# Edits to a minibinder against a Pseudomonadota monooxygenase

The target is a monooxygenase from Pseudomonadota.

Target sequence: MHIVQINYRRPDMPKAEWEARYTDERARQFLDVPGLLWKIWLDGEEERLAGGIYLFADRASAEAYAGGPIVARMQANPDFAEVSVRVFAVRRRMSEITRAPIDFDRLAAE

Starting minibinder: MKKRASMSPEEMKEALAAIKRALRAIENGDPGEGMKILMEMAKKYGLPQKELVEFQDENLTEKELNLIDSLFD

Predicted complex (target, then binder):
């Protein structure tokens, strides 16, 4: 299992205008991302920071998203600053000890 | 995952066709299907970011690029 971590400084606009993009329908579109198990949506609150933590079933799916056309457009868009995209393998045992919300046995349950 | 430097002319045609299908899905109110198609294409071809941005800029209209941008986080 792999995590994609994306952080960025959101576009310079009124916060209320930016917040209007966080709808149920936008969240549902991510349910169709191949290999995505869950996403944690991040709010930098008083700062213009935003991002997400994406759990993928495998490295290939994580790298396809991180280097894919959507993220590539975001990284090239001058309205988004300080864009950071990183891919990590999940350390199973340490994550289990600290009660990470990750089902490491999901394939075995089938 | 391996990243490649370029696509063949046939692969470019196929990748563009896939992107056009994704854009139609977004326009038809199914952005999730659009994301799925784009991600399957990315998994198959695996271009470096600079090459991918150049491919999109060279082959898509501003309206079409804005549709991809609508899928941002």
């Amino acid at each position: 299992m792999h995590i994609v971590q994306i952080n960025y400084r959101r576009p310079d606009m009124p916060k209320a205008e930016w917040e209007a993009r966080y709808t149920d329908e936008r969240a549902r579109q991510f349910l169709d991302v191949p290999g995505l198990l869950w996403k944690i949506w991040l709010d930098g609150e008083e700062e213009r920071l935003a991002g997400g933590i994406y759990l993928f079933a495998d490295r290939a799916s994580a790298e396809a998203y991180a280097g894919g056309p959507i993220v590539a457009r975001m990284q090239a868009n001058p309205d988004f600053a300080e864009v950071s995209v990183r891919v990590f393998a999940v350390r199973r045992r340490m994550s289990e000890i600290t009660r990470a919300p990750i089902d490491f046995d999901r394939l075995a349950a089938e | 995952m391996k990243k490649r430097a370029s696509m063949s002319p046939e692969e470019m045609k196929e990748a563009l066709a896939a992107i056009k299908r994704a854009l139609r899905a977004i326009e038809n109110g199914d952005p999730g299907e659009g994301m799925k198609i784009l991600m399957e294409m990315a998994k198959k071809y695996g271009l470096p970011q600079k090459e991918l941005v150049e491919f999109q800029d060279e082959n898509l209209t501003e309206k079409e690029l804005n549709l991809i941008d609508s899928l941002f986080d």

All structures and outcomes here come from prediction, and none is measured experimentally.

## Trial 1: Leu52→Met

Leu52→Met reduces predicted binding relative to the starting design, the initial parent. Leu52, in binder helix 3, rests against target Gly68, Pro69 and Ala72. The variant cannot be placed reliably, so a preference for compact leucine on this surface is only an inference.

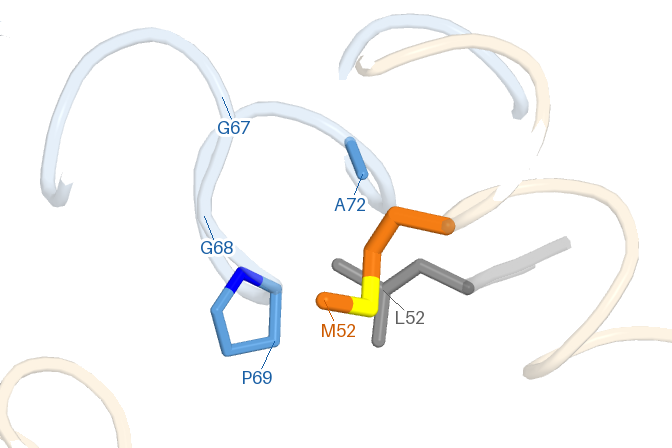
Leu52→Met near target Gly68, Pro69 and Ala72, with the old side chain gray, the new one orange and target residues blue. Each close-up shows one of several predicted models, with close polar atoms joined by dashes; the discussion ignores those that don't recur across predictions.

## Trial 2: Leu38→Pro + Met39→Pro

Leu38→Pro + Met39→Pro is strongly disfavored by the calculation. In binder helix 2, Leu38 contacts target Pro69 and Ile70, while Met39 contacts target Pro34, Ala64 and Tyr65. No dependable complex emerges, plausibly because consecutive prolines, lacking backbone hydrogen-bond donors, disrupt the helix.

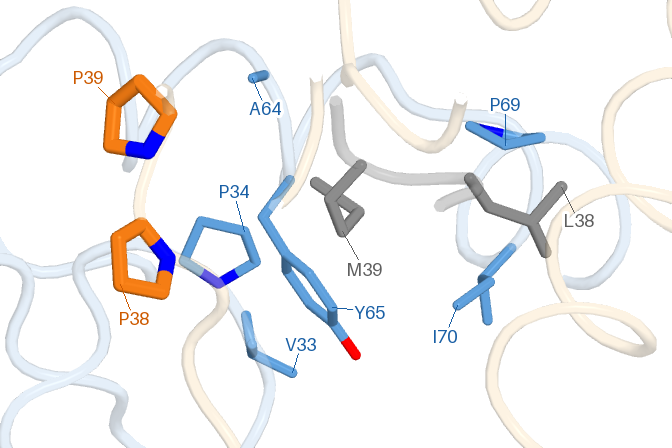
Leu38→Pro + Met39→Pro, overlaid on the parent's pose, near target Pro34, Tyr65, Pro69 and Ile70.

## Trial 3: Met39→Phe

The predicted effect of Met39→Phe is negative. The variant's binding mode is uncertain, but a rigid aromatic ring may fit poorly where methionine meets target Pro34, Ala64 and Tyr65.

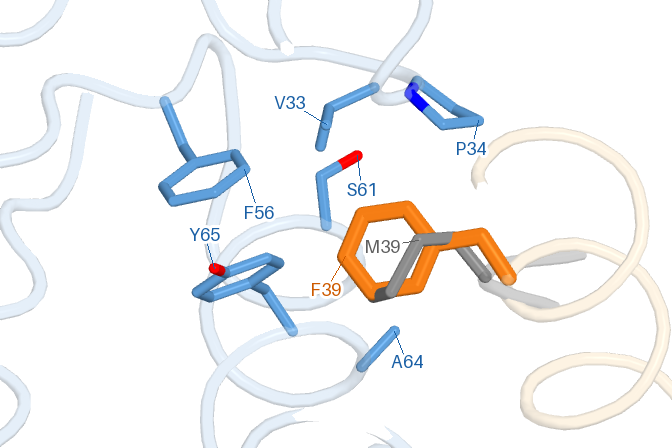
Met39→Phe beside target Pro34, Ala64 and Tyr65.

## Trial 4: Lys36→Gln + Leu65→Phe

Lys36→Gln + Leu65→Phe is expected to give a much weaker binder. In the parent, Lys36 of helix 2 lies against target Asp32, and Leu65 of helix 4 against target Arg73. Lost charge or added bulk could be responsible, but the edits are not separated and the variant has no reliable placement.

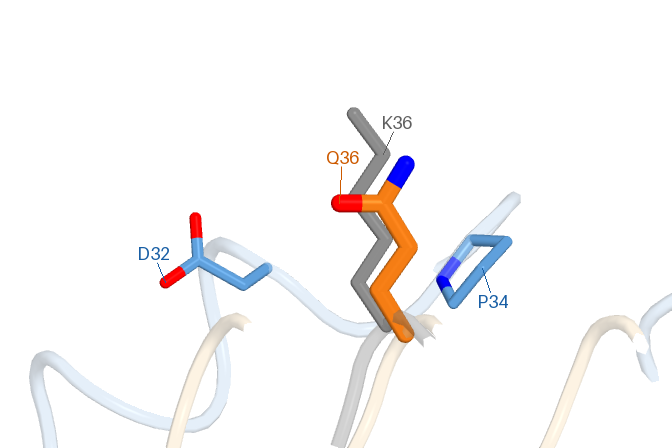
Lys36→Gln beside target Asp32 and Pro34.

## Trial 5: Gln49→Leu + Asp73→Glu

Gln49→Leu + Asp73→Glu is predicted to be highly deleterious. Binder Gln49, in helix 3, hydrogen-bonds to target Gln75. The binder's terminal Asp73 forms a salt bridge with target Lys39 and a hydrogen bond with target Tyr54. Leucine's side chain cannot hydrogen-bond and glutamate shifts the charge outward, but the modelled complex is too uncertain to implicate either.

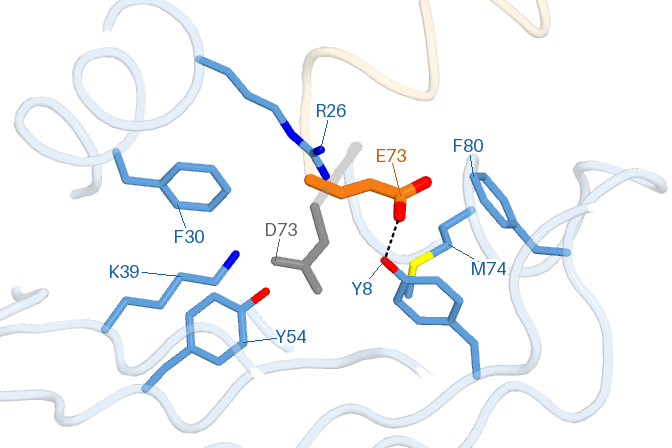
Asp73→Glu among target Tyr8, Lys39 and Tyr54.

## Trial 6: Leu65→Ala

With Leu65→Ala, predicted binding is reduced. The binder's leucine lies along target Arg73, which alanine scarcely reaches, suggesting that nonpolar contact with this arginine is useful.

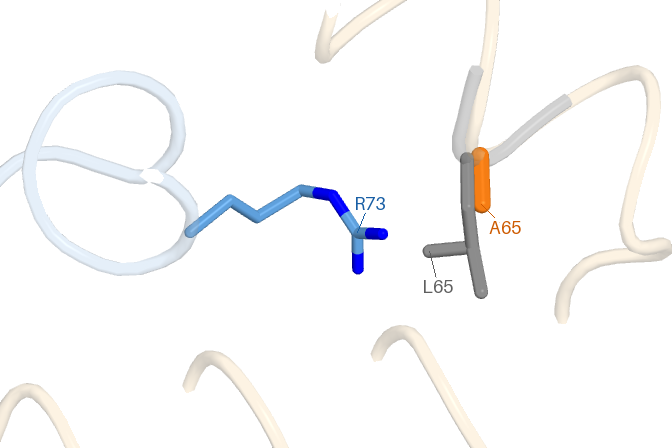
Leu65→Ala beside target Arg73.

## Trial 7: Ala42→Ser

Ala42→Ser improves predicted binding, and the variant becomes the parent. Serine, in binder helix 2, keeps alanine's contact with target Ala64 and adds a hydrogen bond to that residue's backbone. A polar bond gained with little added bulk probably explains the benefit. Elsewhere, binder Gln49 switches its hydrogen bond from target Gln75 to the backbone of target Ala72.

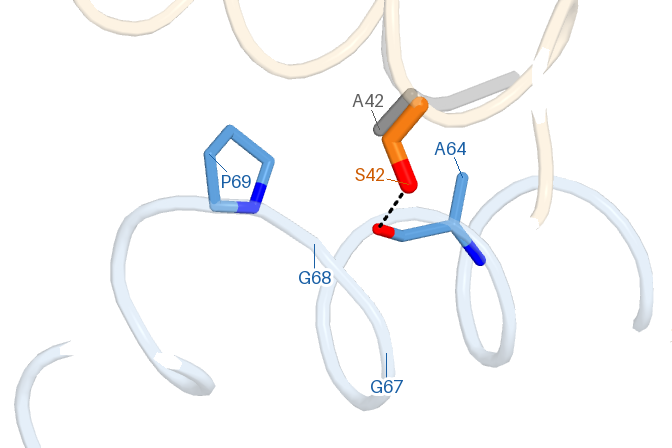
Ala42→Ser near target Ala64, Gly67, Gly68 and Pro69.

## Trial 8: Gly32→Arg

Gly32→Arg has a large negative predicted effect. Gly32, in binder helix 2, only grazes target Gln29 and Asp32. The variant cannot be positioned with confidence; arginine may be too large for this spot despite the nearby acid.

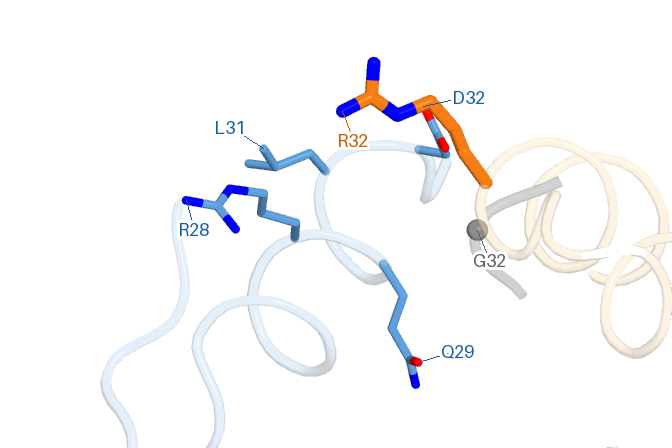
Gly32→Arg, overlaid on the parent's pose, near target Arg28, Gln29 and Asp32.

## Trial 9: Gln56→Asp + Ser70→Gln

The calculation disfavors Gln56→Asp + Ser70→Gln. In binder helix 3, Asp56 still contacts target Arg73 but cannot donate glutamine's hydrogen bond to the backbone of target Pro69. In helix 4, Gln70 keeps a backbone hydrogen bond to target Arg26 and adds one to target Gln29. Binder Leu38 also loses target Pro69 and Ile70. The losses may outweigh the gains, although neither edit is isolated.

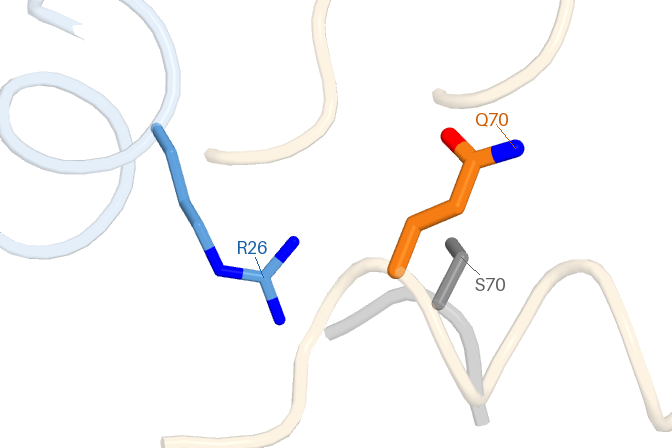
Ser70→Gln beside target Arg26.

## Trial 10: Met39→Pro

Met39→Pro is predicted to be deleterious. In this parent, Met39 reaches target Val33, Pro34, Phe56, Ser61, Ala64 and Tyr65. Proline retains only Tyr65 and may also strain binder helix 2.

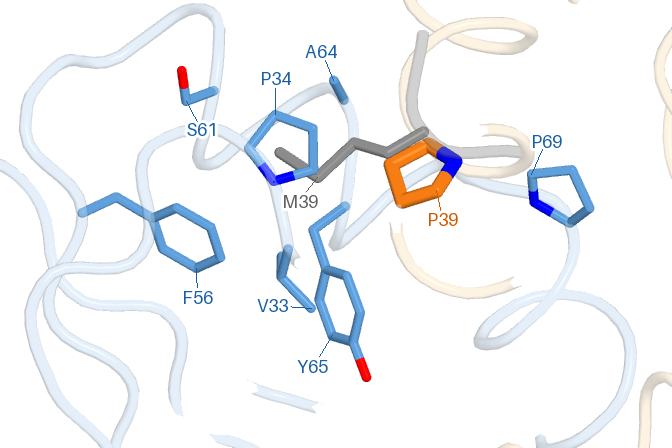
Met39→Pro among target Val33, Pro34, Ala64 and Tyr65.

## Trial 11: Lys43→Leu

Lys43→Leu leaves predicted binding essentially unchanged, and the parent is retained. Lys43, in binder helix 2, hydrogen-bonds to target Ser61 and contacts target Ala64. Leucine gives up that bond but sits against target Ala60 and Ala64, so nonpolar contact may compensate.

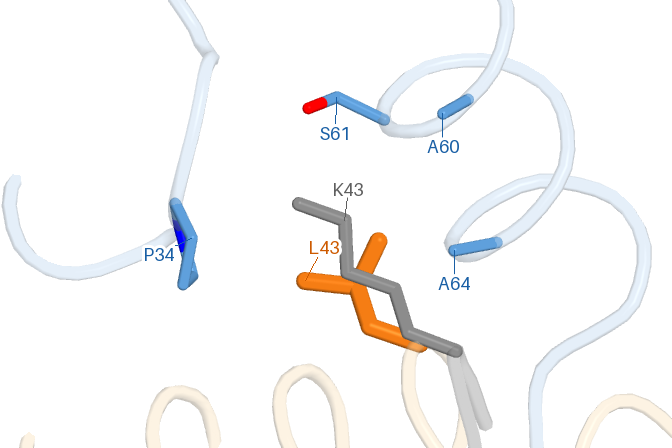
Lys43→Leu near target Ala60, Ser61 and Ala64.

## Trial 12: Met39→Asn

Met39→Asn is predicted to be neutral and is not carried forward. Asparagine keeps target Pro34 and Tyr65 while shedding methionine's other contacts, suggesting that a long hydrophobic side chain is not essential here.

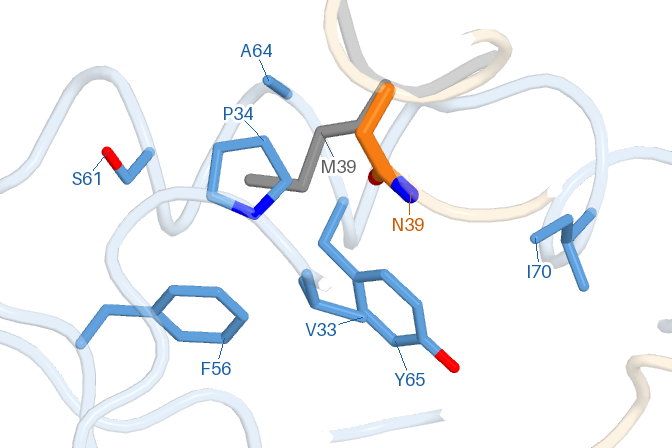
Met39→Asn among target Pro34, Ala64 and Tyr65.

## Trial 13: Asp57→Glu + Asp73→Pro

Asp57→Glu + Asp73→Pro is favored by the calculation, and both edits join Ser42 in the new parent. In binder helix 3, Glu57 loses aspartate's salt bridge to target Arg73. At the binder's terminus, Pro73 gives up the salt bridge to target Lys39 and hydrogen bonds to target Tyr8 and Tyr54. It instead rests against target Arg21 and Tyr22, with a backbone hydrogen bond to target Arg26. Binder Met39 also shifts toward target Pro69 and Ile70. The proline ring may suit its new neighbors, but the gain belongs to the pair of edits.

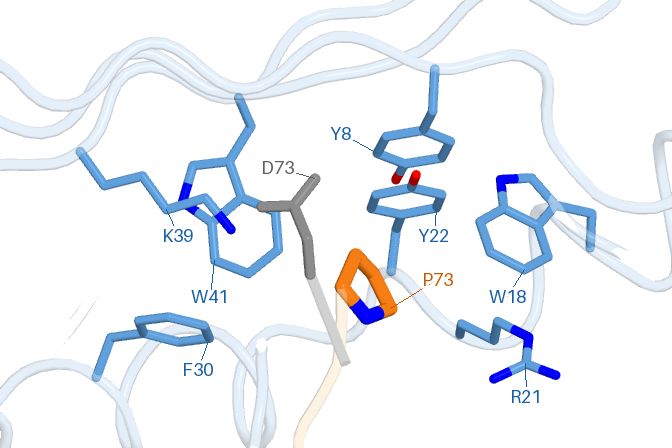
Asp73→Pro among target Tyr8, Arg21, Tyr22 and Lys39.

## Trial 14: Met39→Ile

The Met39→Ile variant is expected to be a weaker binder. Isoleucine keeps target Pro34 and Tyr65 and gains Ala64, but loses Pro69 and Ile70. Binder Pro73 also leaves target Arg21 and Tyr22. Since the smaller asparagine is tolerated in the previous parent, branching next to the helix backbone may matter more than reach.

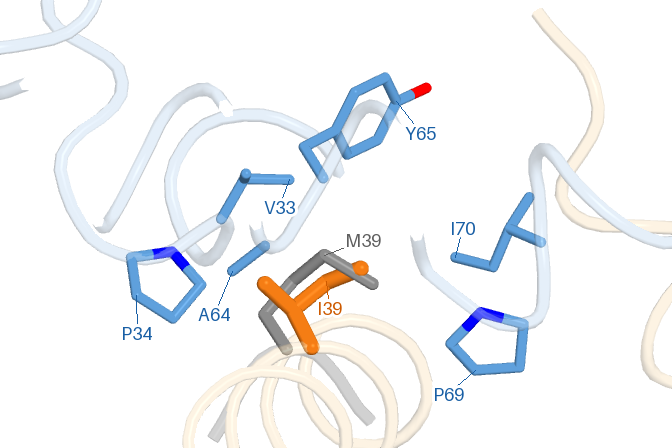
Met39→Ile near target Pro34, Tyr65, Pro69 and Ile70.

## Trial 15: Leu52→Tyr

Leu52→Tyr sharply reduces predicted binding. Tyrosine stays on target Gly68 and Pro69 but loses Ala72, while binder Gln56 and Ile68 lose packing against target Pro69 and Ile70, respectively. As with methionine, the likely problem is shape: the ring may unsettle a close fit against the target helix.

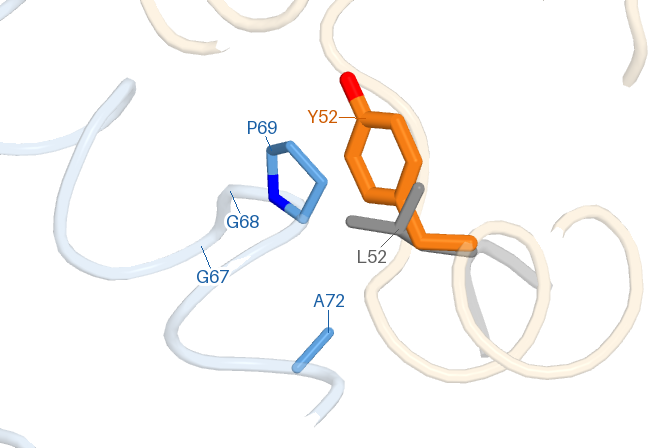
Leu52→Tyr beside target Gly68, Pro69 and Ala72.

## Trial 16: Lys43→Met

For Lys43→Met, the predicted effect is negative. The parent's Lys43 now contacts target Ala60 and Ala64, whereas methionine keeps only Ala64. Binder Met39 also loses target Pro69 and Ile70, and binder Phe72 loses target Tyr8. The neutral leucine variant does touch target Ala60, so altered packing is a likelier cause than lost charge, although the parents differ.

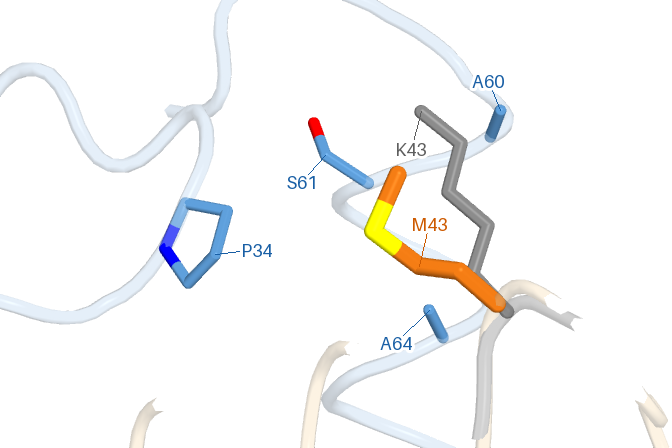
Lys43→Met near target Ala60, Ser61 and Ala64.

## Trial 17: Leu52→Tyr + Phe72→Tyr

Leu52→Tyr + Phe72→Tyr is predicted to be deleterious, and the parent stands. Binder Tyr52 again misses target Ala72. In the binder's terminal loop, Tyr72 keeps target Met74 and Phe80, trades Tyr8 and Ile70 for Trp18 and Arg26, and makes a backbone hydrogen bond to that arginine. The penalty is smaller than for Leu52→Tyr alone, suggesting partial compensation, but Phe72→Tyr is untested by itself.

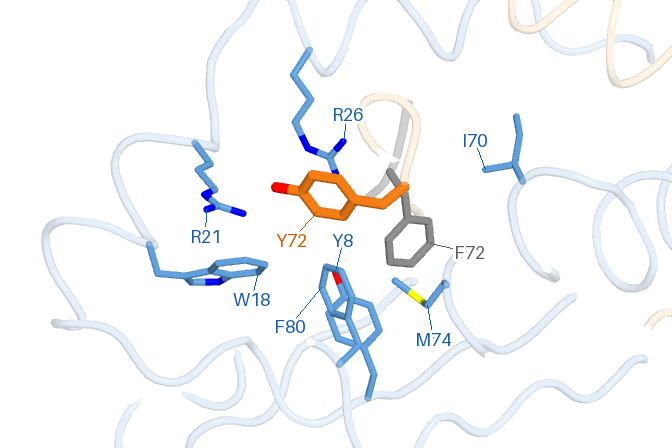
Phe72→Tyr among target Trp18, Arg26, Met74 and Phe80.

## Final design: Ala42→Ser + Asp57→Glu + Asp73→Pro

The best design comes from trial 13. Its interface is modelled with confidence, and its predicted binding is greatly improved over the start.

Final sequence: MKKRASMSPEEMKEALAAIKRALRAIENGDPGEGMKILMEMSKKYGLPQKELVEFQEENLTEKELNLIDSLFP

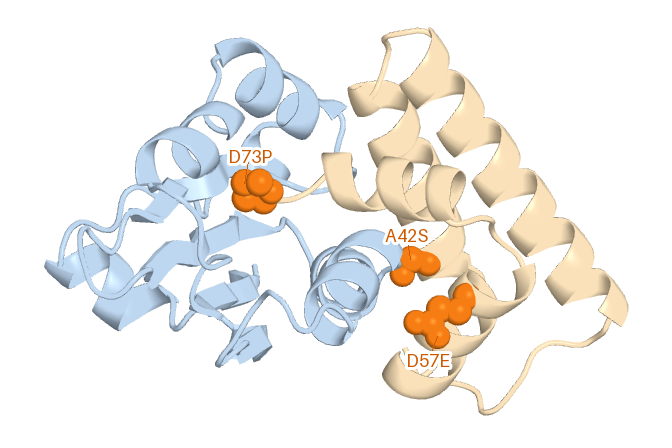
The final complex, with the target pale blue, the binder pale orange and the side chains from Ala42→Ser + Asp57→Glu + Asp73→Pro as orange spheres.

The predictions favor close nonpolar coverage of the target from Gly68 to Arg73, supplied by binder Met35, Leu38, Met39, Leu52, Leu65, Ile68, Leu71 and Phe72. Binder Gln56 adds a hydrogen bond to the backbone of target Pro69, and binder Asp69 a salt bridge to target Arg73. Several of these positions are never varied alone, but leucine is preferred over methionine or tyrosine at 52 and over alanine at 65.

Around target Ala64, the calculation favors a small hydrogen-bond donor, serine, at binder position 42. It accepts methionine or asparagine at 39 and lysine or leucine at 43, with the alternatives assessed only in an earlier parent. It also favors a terminal proline against target Arg21 and Tyr22, together with binder Glu57, even at the cost of salt bridges.

The predictions argue against proline in binder helix 2, arginine in place of Gly32, phenylalanine or isoleucine at 39, and methionine at 43. Side-chain shape appears to count for more than hydrophobicity alone.